# Designing a minibinder against a YlbF family regulator

A surface that mixes charged and greasy side chains poses a chemical problem: a binder has to cover the nonpolar parts without stranding charges away from water or a partner. The site on this YlbF family regulator from Pseudomonadota was such a surface, with arginines and acidic residues lying among leucines and aromatic rings on helices beside a loop.

Target sequence: MGGDLRVLEQQGPLMNTKETDQTLEQLKSIASALETLASLRLVETFYSAEERQELLARRRKLYEDDAAAYAELQAAQDAQPDQGVGYEARVKKHGEQVVAEQFAPVRAALEKRRETLRAIERFEVAHPLIKRLSSYAPSIDSAA

Starting binder, 64 residues: QRRPFHELRELTPEEIREFRELARKADEGTLTKDEASRLRDLIEMSDDGEIDPLAPKYYYNPGA

Predicted structure:
């Protein structure tokens, strides 16, 4: 009877995987809610209302700056000459130095985008509670 | 409006291989728009590595 071990394992109906998974998901949801409540309490304890609003505004400004840098990068990429033309053909037409000069606005926009992304990273490392607050309560982030 | 935050990081070996193939197509002018978008993503996320993502040869303007 080569199937006895499989039957015994399948007969382990006392081990209800679906009910266990549902319980685990409920526990994860409860834990997430408790972490959110704890974070809100810590924000109220650690920051005055004025400090909180100032930091939320600084965070919003950083994200606005990054959005502007991204738009400038897209515009610089779209403004490059020779649309649909590969690099080999561009160099053959203009020479490497001219192609590099044509690239300069894209390079500047990329460098600016890296600066805005690093500024956001530094802010969120320094102020993790403010980042968490923005994720859980977007209306607080947008309040005037 | 908000955009997804792109984290700067080193590319994985698989991403470097993908980047090199896309860069070859950009050099030849054979990228599709979707491939050009993917190449842009790899360039924008790359922080360090063996590949200079700011080199002109990696930039392809697919046009309209």
């Amino acid at each position: 009877m080569g199937g006895d071990l499989r039957v015994l394992e399948q007969q382990g109906p006392l081990m209800n995987t679906k009910e266990t998974d549902q319980t685990l998901e409920q526990l994860k949801s409860i834990a997430s809610a408790l972490e959110t409540l704890a974070s809100l309490r810590l924000v109220e304890t650690f920051y005055s209302a004025e400090e909180r609003q100032e930091l939320l505004a600084r965070r919003r400004k950083l994200y606005e700056d990054d959005a502007a840098a991204y738009a400038e990068l897209q515009a610089a990429q779209d403004a490059q000459p020779d649309q649909g033309v590969g690099y080999e053909a561009r160099v053959k037409k203009h020479g490497e130095q001219v192609v590099a000069e044509q690239f300069a606005p894209v390079r500047a926009a990329l460098e600016k985008r890296r600066e805005t992304l690093r500024a956001i990273e530094r802010f969120e490392v320094a102020h993790p509670l403010i980042k968490r607050l923005s994720s859980y309560a977007p209306s607080i982030d947008s309040a005037a | 409006q908000r955009r997804p935050f792109h984290e700067l990081r080193e590319l994985t070996p698989e991403e470097i291989r993908e980047f090199r193939e896309l860069a070859r197509k950009a050099d030849e002018g054979t990228l599709t728009k979707d491939e050009a978008s993917r190449l842009r993503d790899l360039i924008e996320m790359s922080d360090d590595g063996e590949i200079d993502p700011l080199a002109p040869k990696y930039y392809y303007n697919p046009g309209a």

All structures and outcomes described here were computed, and none was tested by experiment. Each mutant carried one or two swaps in the binder, made on the best design so far and compared with it.

## Glutamine in place of Asp27, leucine in place of Asn61

Asp27, in the binder's first helix, hydrogen-bonded to the backbone of target Tyr87 and Glu88, while loop residue Asn61 bonded to target Gln77, Gln80 and Gly84. Predicted binding was greatly reduced. The mutant could not be placed reliably, and neither swap could be blamed alone.

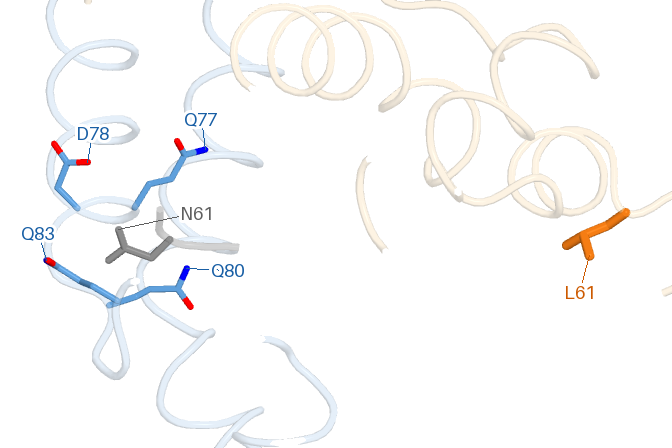
Leucine (orange) in place of Asn61 (gray), overlaid on the earlier pose, with target Gln77, Asp78, Gln80 and Gln83 in blue. Throughout, dashed lines are the polar contacts of just the one model drawn; a bond that most other predictions lack is treated as absent in the text.

## Glutamate in place of Ala26

Ala26, also in the first helix, shared a backbone hydrogen bond with target Tyr87. The modelled interface deteriorated sharply, leaving no dependable arrangement of the chains. Perhaps the position could not accommodate a larger, charged side chain.

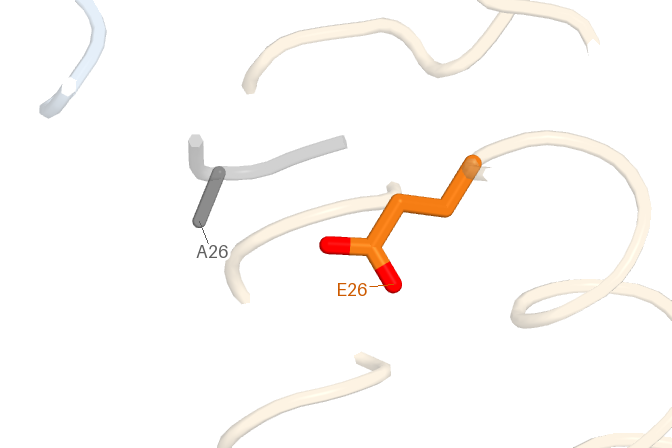
Glutamate in place of Ala26, overlaid on the earlier pose, with no target residue near enough to draw.

## Glutamate in place of Leu54, isoleucine in place of Asn61

Leu54, in the binder's third helix, lay against target Arg107, Leu110 and Glu111, and Asn61 held the target's loop. Together the swaps greatly reduced predicted binding, and no trustworthy complex emerged. Putting a charge into a packed position may have contributed, as may losing the asparagine's hydrogen bonds.

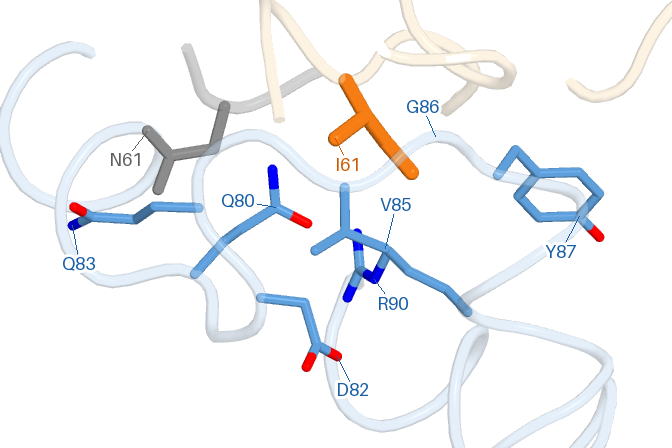
Isoleucine in place of Asn61, overlaid on the earlier pose near target Gln80, Gln83, Val85 and Tyr87.

## Glutamate in place of Gly49

Gly49, in the third helix, had no lasting contact with the target. Predicted binding was improved, and the swap was kept. Glu49 found no steady partner either, but binder Asp52 gained a salt bridge to target Arg114 and a backbone hydrogen bond to target Arg107, while binder Asp27 lost its hydrogen bonds to the target. Glutamate favors helices more than glycine does, so it may have steadied this segment.

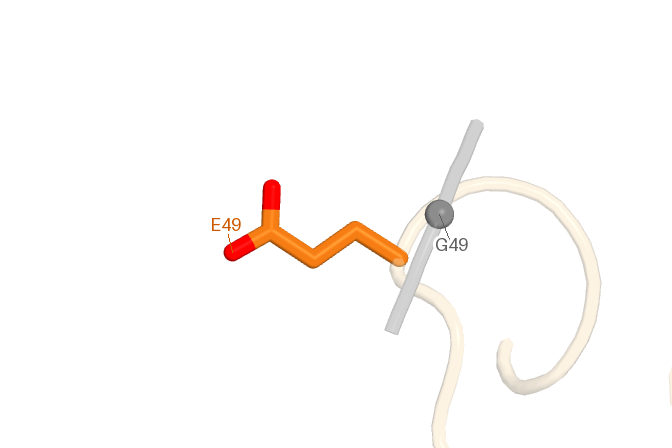
Glutamate in place of Gly49, with no target residue near enough to draw.

## Aspartate in place of Ser37, glutamate in place of Pro53

Ser37, in the second helix, made no steady contact, and Pro53, in the third, only grazed target Arg107. The modelled interface improved, and both swaps were carried forward. Neither position gained contacts, though binder Asp52 now rested against target Arg114. Extra negative charge may have suited the arginine-rich site, or removing proline may have eased the helix.

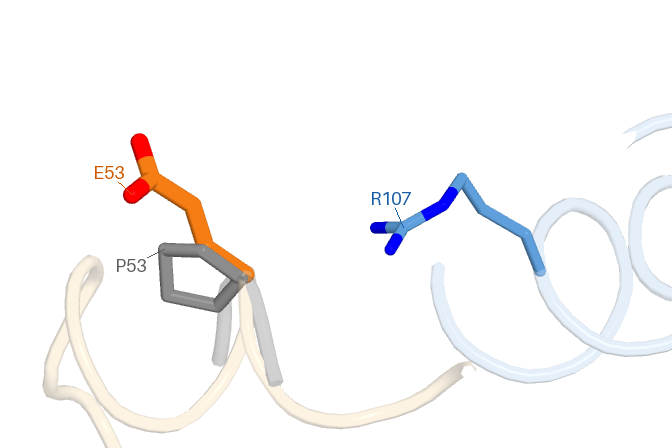
Glutamate in place of Pro53, beside target Arg107.

## Glutamine in place of Arg3

Arg3, in the binder's N-terminal loop, brushed target Tyr70. Predicted binding was essentially unchanged, and the swap was not retained. Gln3 made no steady contact, suggesting that this side chain mattered little.

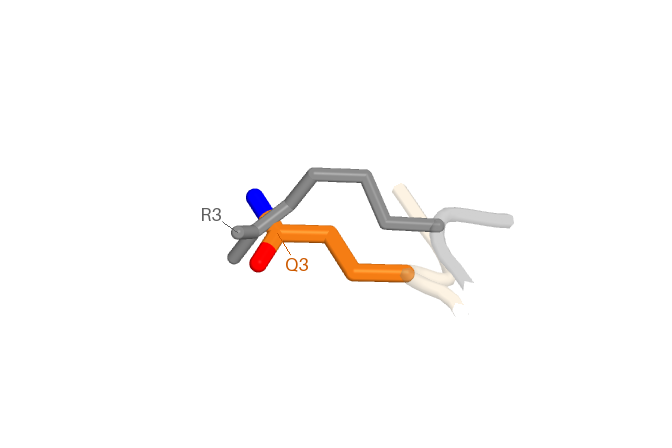
Glutamine in place of Arg3, with no target residue near enough to draw.

## Methionine in place of Ala55, aspartate in place of Pro62

Ala55, in the third helix, sat against target Phe103, and loop residue Pro62 lightly touched target Gly84. The modelled interface deteriorated severely. Met55 reached target Phe103 and Leu110, and Asp62 pressed against target Gly84, but binder Tyr59 lost its contact with Leu110. Methionine may have crowded the tyrosine, although the aspartate could also have been responsible.

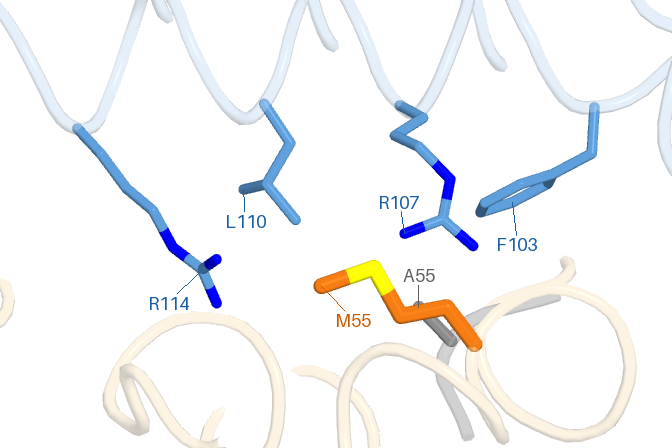
Methionine in place of Ala55, with target Phe103, Arg107, Leu110 and Arg114.

## Arginine in place of Phe5

In the best design so far, loop residue Phe5 made a backbone hydrogen bond to target Arg113. This swap improved predicted binding and was kept. Arg5 preserved the bond, binder His6 gained packing against target Leu117, and binder Asp52 lost its packing against target Arg114. The arginine's own contacts did not explain the gain, but the loop may have settled more favorably.

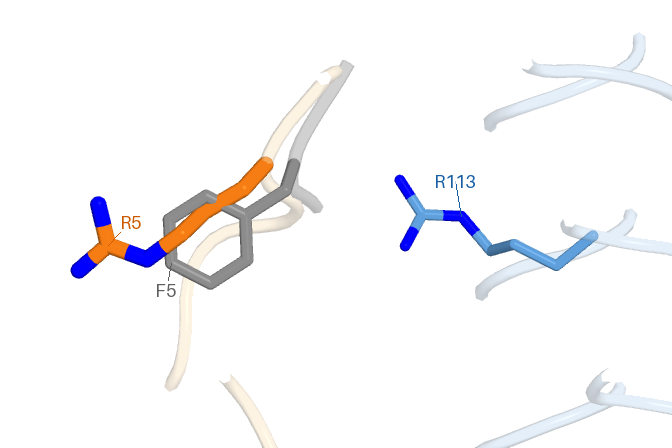
Arginine in place of Phe5, beside target Arg113.

## Alanine in place of Ile43, aspartate in place of Pro56

Ile43, in the second helix, hydrogen-bonded through its backbone to target Arg114, and Pro56, in the third, lay against target Phe103. Predicted binding was sharply reduced, and the binder's placement became uncertain. Aspartate was probably a poor neighbor for an aromatic ring, though trimming the isoleucine could also have loosened the binder's fold.

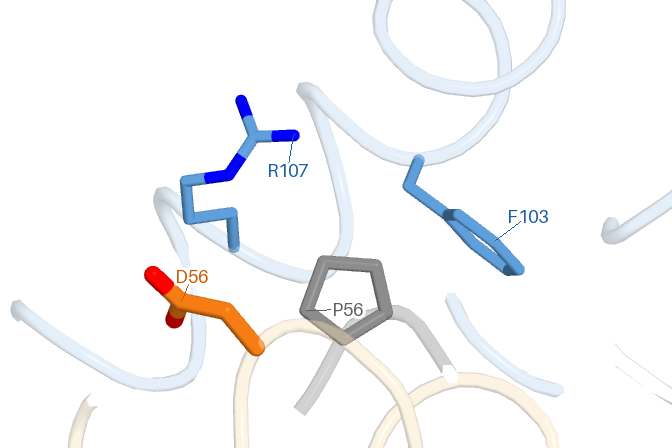
Aspartate in place of Pro56, with target Phe103 and Arg107.

## Aspartate in place of His6

His6, in the N-terminal loop, nestled against target Tyr63 and Leu117 and hydrogen-bonded to target Asp66. The modelled interface deteriorated. Asp6 only skimmed target Arg113 and Leu117, and binder Glu44 lost its salt bridge to Arg113. A short carboxylate presumably could neither replace the ring's packing nor donate a hydrogen bond to another acid.

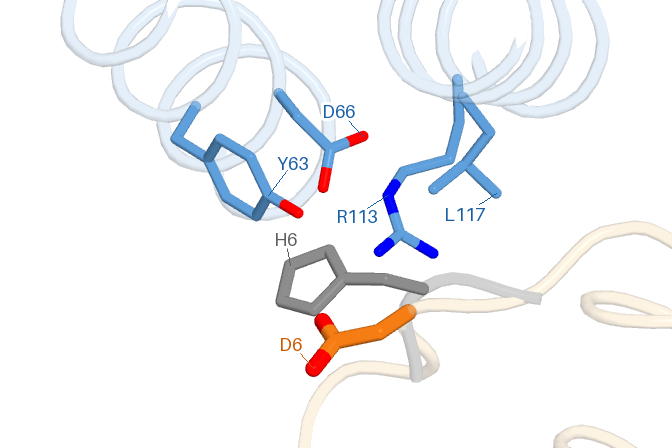
Aspartate in place of His6, with target Tyr63, Asp66, Arg113 and Leu117.

## Lysine in place of Glu7

Glu7, next along the loop, had only a glancing contact with target Leu117. Predicted binding was reduced. Lys7 lay near target Lys131, and binder His6 lost its hold on target Asp66 and Leu117. Repulsion between the lysines may have displaced the loop.

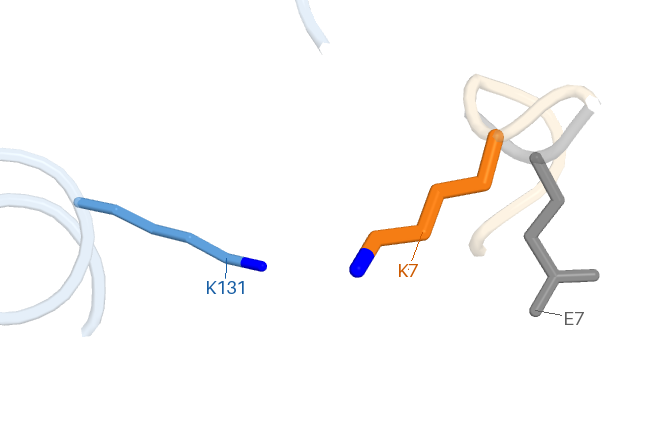
Lysine in place of Glu7, near target Lys131.

## Tyrosine in place of Arg2

Arg2, near the start of the same loop, hydrogen-bonded to target Gln74. With tyrosine there, the modelled interface deteriorated. Tyr2 merely grazed target Tyr63, and binder Pro4, Arg5 and His6 all lost contacts, suggesting that the arginine's bond had anchored the loop.

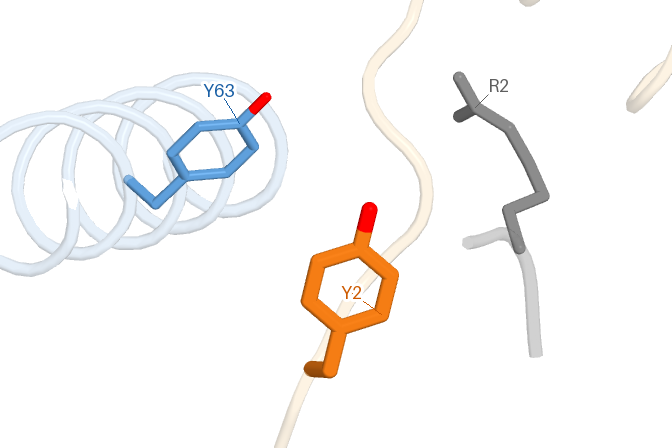
Tyrosine in place of Arg2, near target Tyr63, with the earlier binder overlaid on the new pose.

## Methionine in place of Lys57

Lys57, in the third helix, lay along target Tyr87 and formed a salt bridge with target Glu88. The swap reduced predicted binding. Met57 touched target Tyr87 and Phe103 but could not pair with Glu88, which now had binder Asp27 nearby. The added nonpolar contact apparently did not repay the lost charge.

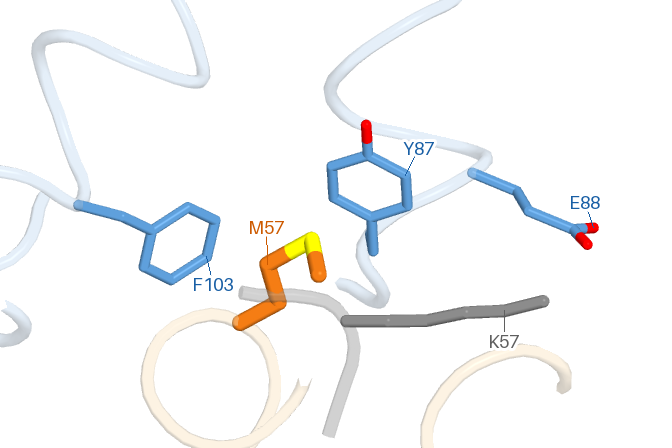
Methionine in place of Lys57, with target Tyr87, Glu88 and Phe103.

## Glycine in place of Leu8, arginine in place of Lys57

Loop residue Leu8 was tucked against target Arg114, Leu117 and Arg118, while binder Lys57 engaged target Tyr87 and Glu88. Predicted binding was greatly reduced, with no credible placement of the binder. Because arginine preserved the positive charge, losing the leucine seemed the likelier cause, but neither swap was tried alone.

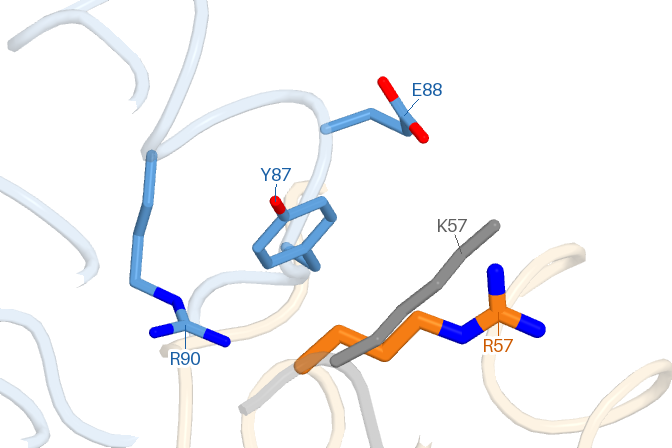
Arginine in place of Lys57, overlaid on the earlier pose with target Tyr87, Glu88 and Arg90.

## Aspartate in place of Arg5, tyrosine in place of Asn61

Both binder loop residues made backbone hydrogen bonds, Arg5 to target Arg113 and Asn61 to target Gly84. The modelled interface deteriorated. Tyr61 kept its bond, whereas Asp5 had no steady contact and binder Glu44 lost its salt bridge to Arg113. This pointed toward a disturbed N-terminal loop, without excluding a cost from the tyrosine.

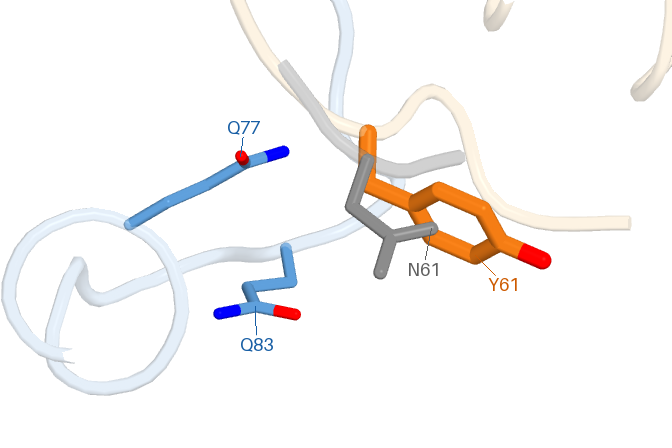
Tyrosine in place of Asn61, with target Gln77 and Gln83.

## Isoleucine in place of Arg2

In the best design so far, Arg2 still hydrogen-bonded to target Gln74. Predicted binding was reduced in this mutant. Ile2 settled against target Tyr63, which binder His6 no longer covered, and binder Arg5 shifted from target Arg113 to target Tyr70. As with tyrosine, losing the polar anchor probably rearranged the loop.

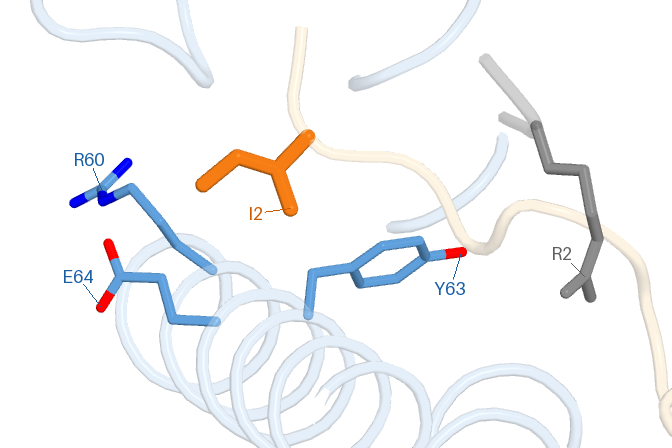
Isoleucine in place of Arg2, near target Arg60, Tyr63 and Glu64, with the earlier binder overlaid on the new pose.

## Tyrosine in place of Lys57

Binder Lys57 offered both packing to target Tyr87 and a countercharge to target Glu88. The modelled interface deteriorated with this swap. Tyr57 touched target Tyr87, Val99, Ala100 and Phe103 and hydrogen-bonded to target Arg107. However, the salt bridge to Glu88 vanished, as did those to target Arg107 and Arg113. As with methionine, broader contact seemed worth less than charge pairing.

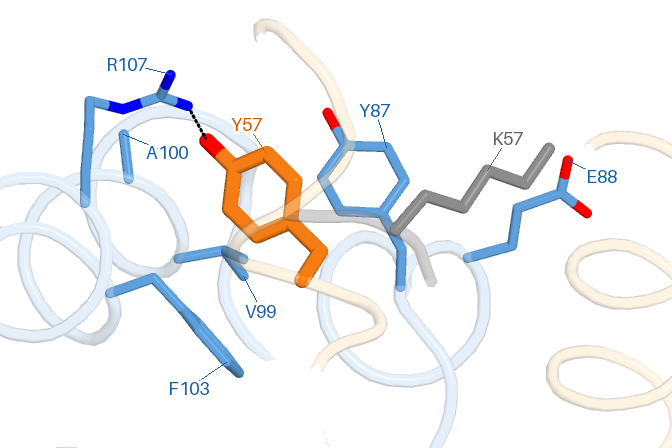
Tyrosine in place of Lys57, with target Tyr87, Glu88, Val99, Ala100, Phe103 and Arg107.

## The best design overall

The best design carried arginine in place of Phe5, aspartate in place of Ser37, and glutamate in place of both Gly49 and Pro53. Its predicted binding was greatly improved over the start, and its interface was modelled with confidence.

Final sequence: QRRPRHELRELTPEEIREFRELARKADEGTLTKDEADRLRDLIEMSDDEEIDELAPKYYYNPGA

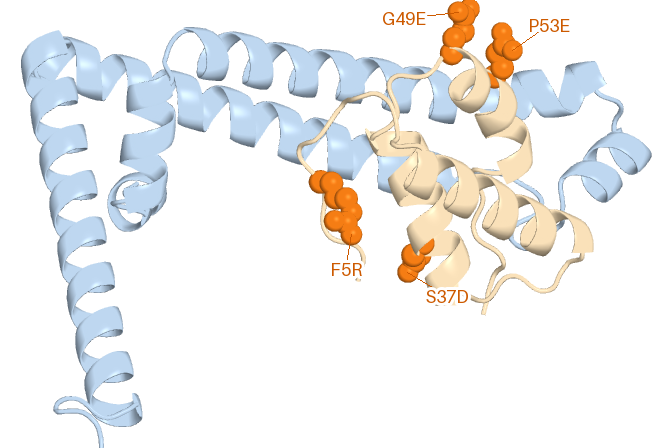
The whole complex, with the target pale blue, the binder pale orange and the side chains that differ from the start as orange spheres.

## What this target wanted from a binder

The predictions favored acidic binder side chains facing the target's arginines: Glu44 with Arg113, Asp47 with Arg118, and Asp52 with Arg107 and Arg114. They also favored glutamate over glycine at binder position 49 and the pair of acids at 37 and 53, despite little direct contact. Charge preferences were local, since binder Lys57 beside target Glu88 outperformed both uncharged replacements.

Nonpolar contact came from binder Leu8 against target Leu117, and from compact Ala55 and Pro56 and aromatic Tyr59 around target Phe103. The binder's N-terminal loop fared best with a long hydrogen-bond donor at position 2, arginine at 5, a polar ring at 6 and glutamate rather than lysine at 7. At the far end, the backbone of binder Asn61 held target Gly84.

The predictions disfavored trading polar partners for extra packing, and placing acids at binder positions 6 or 26. Paired swaps suggested, less certainly, avoiding acids at 54 and 56, added bulk at 55, and the loss of Leu8 or Asn61.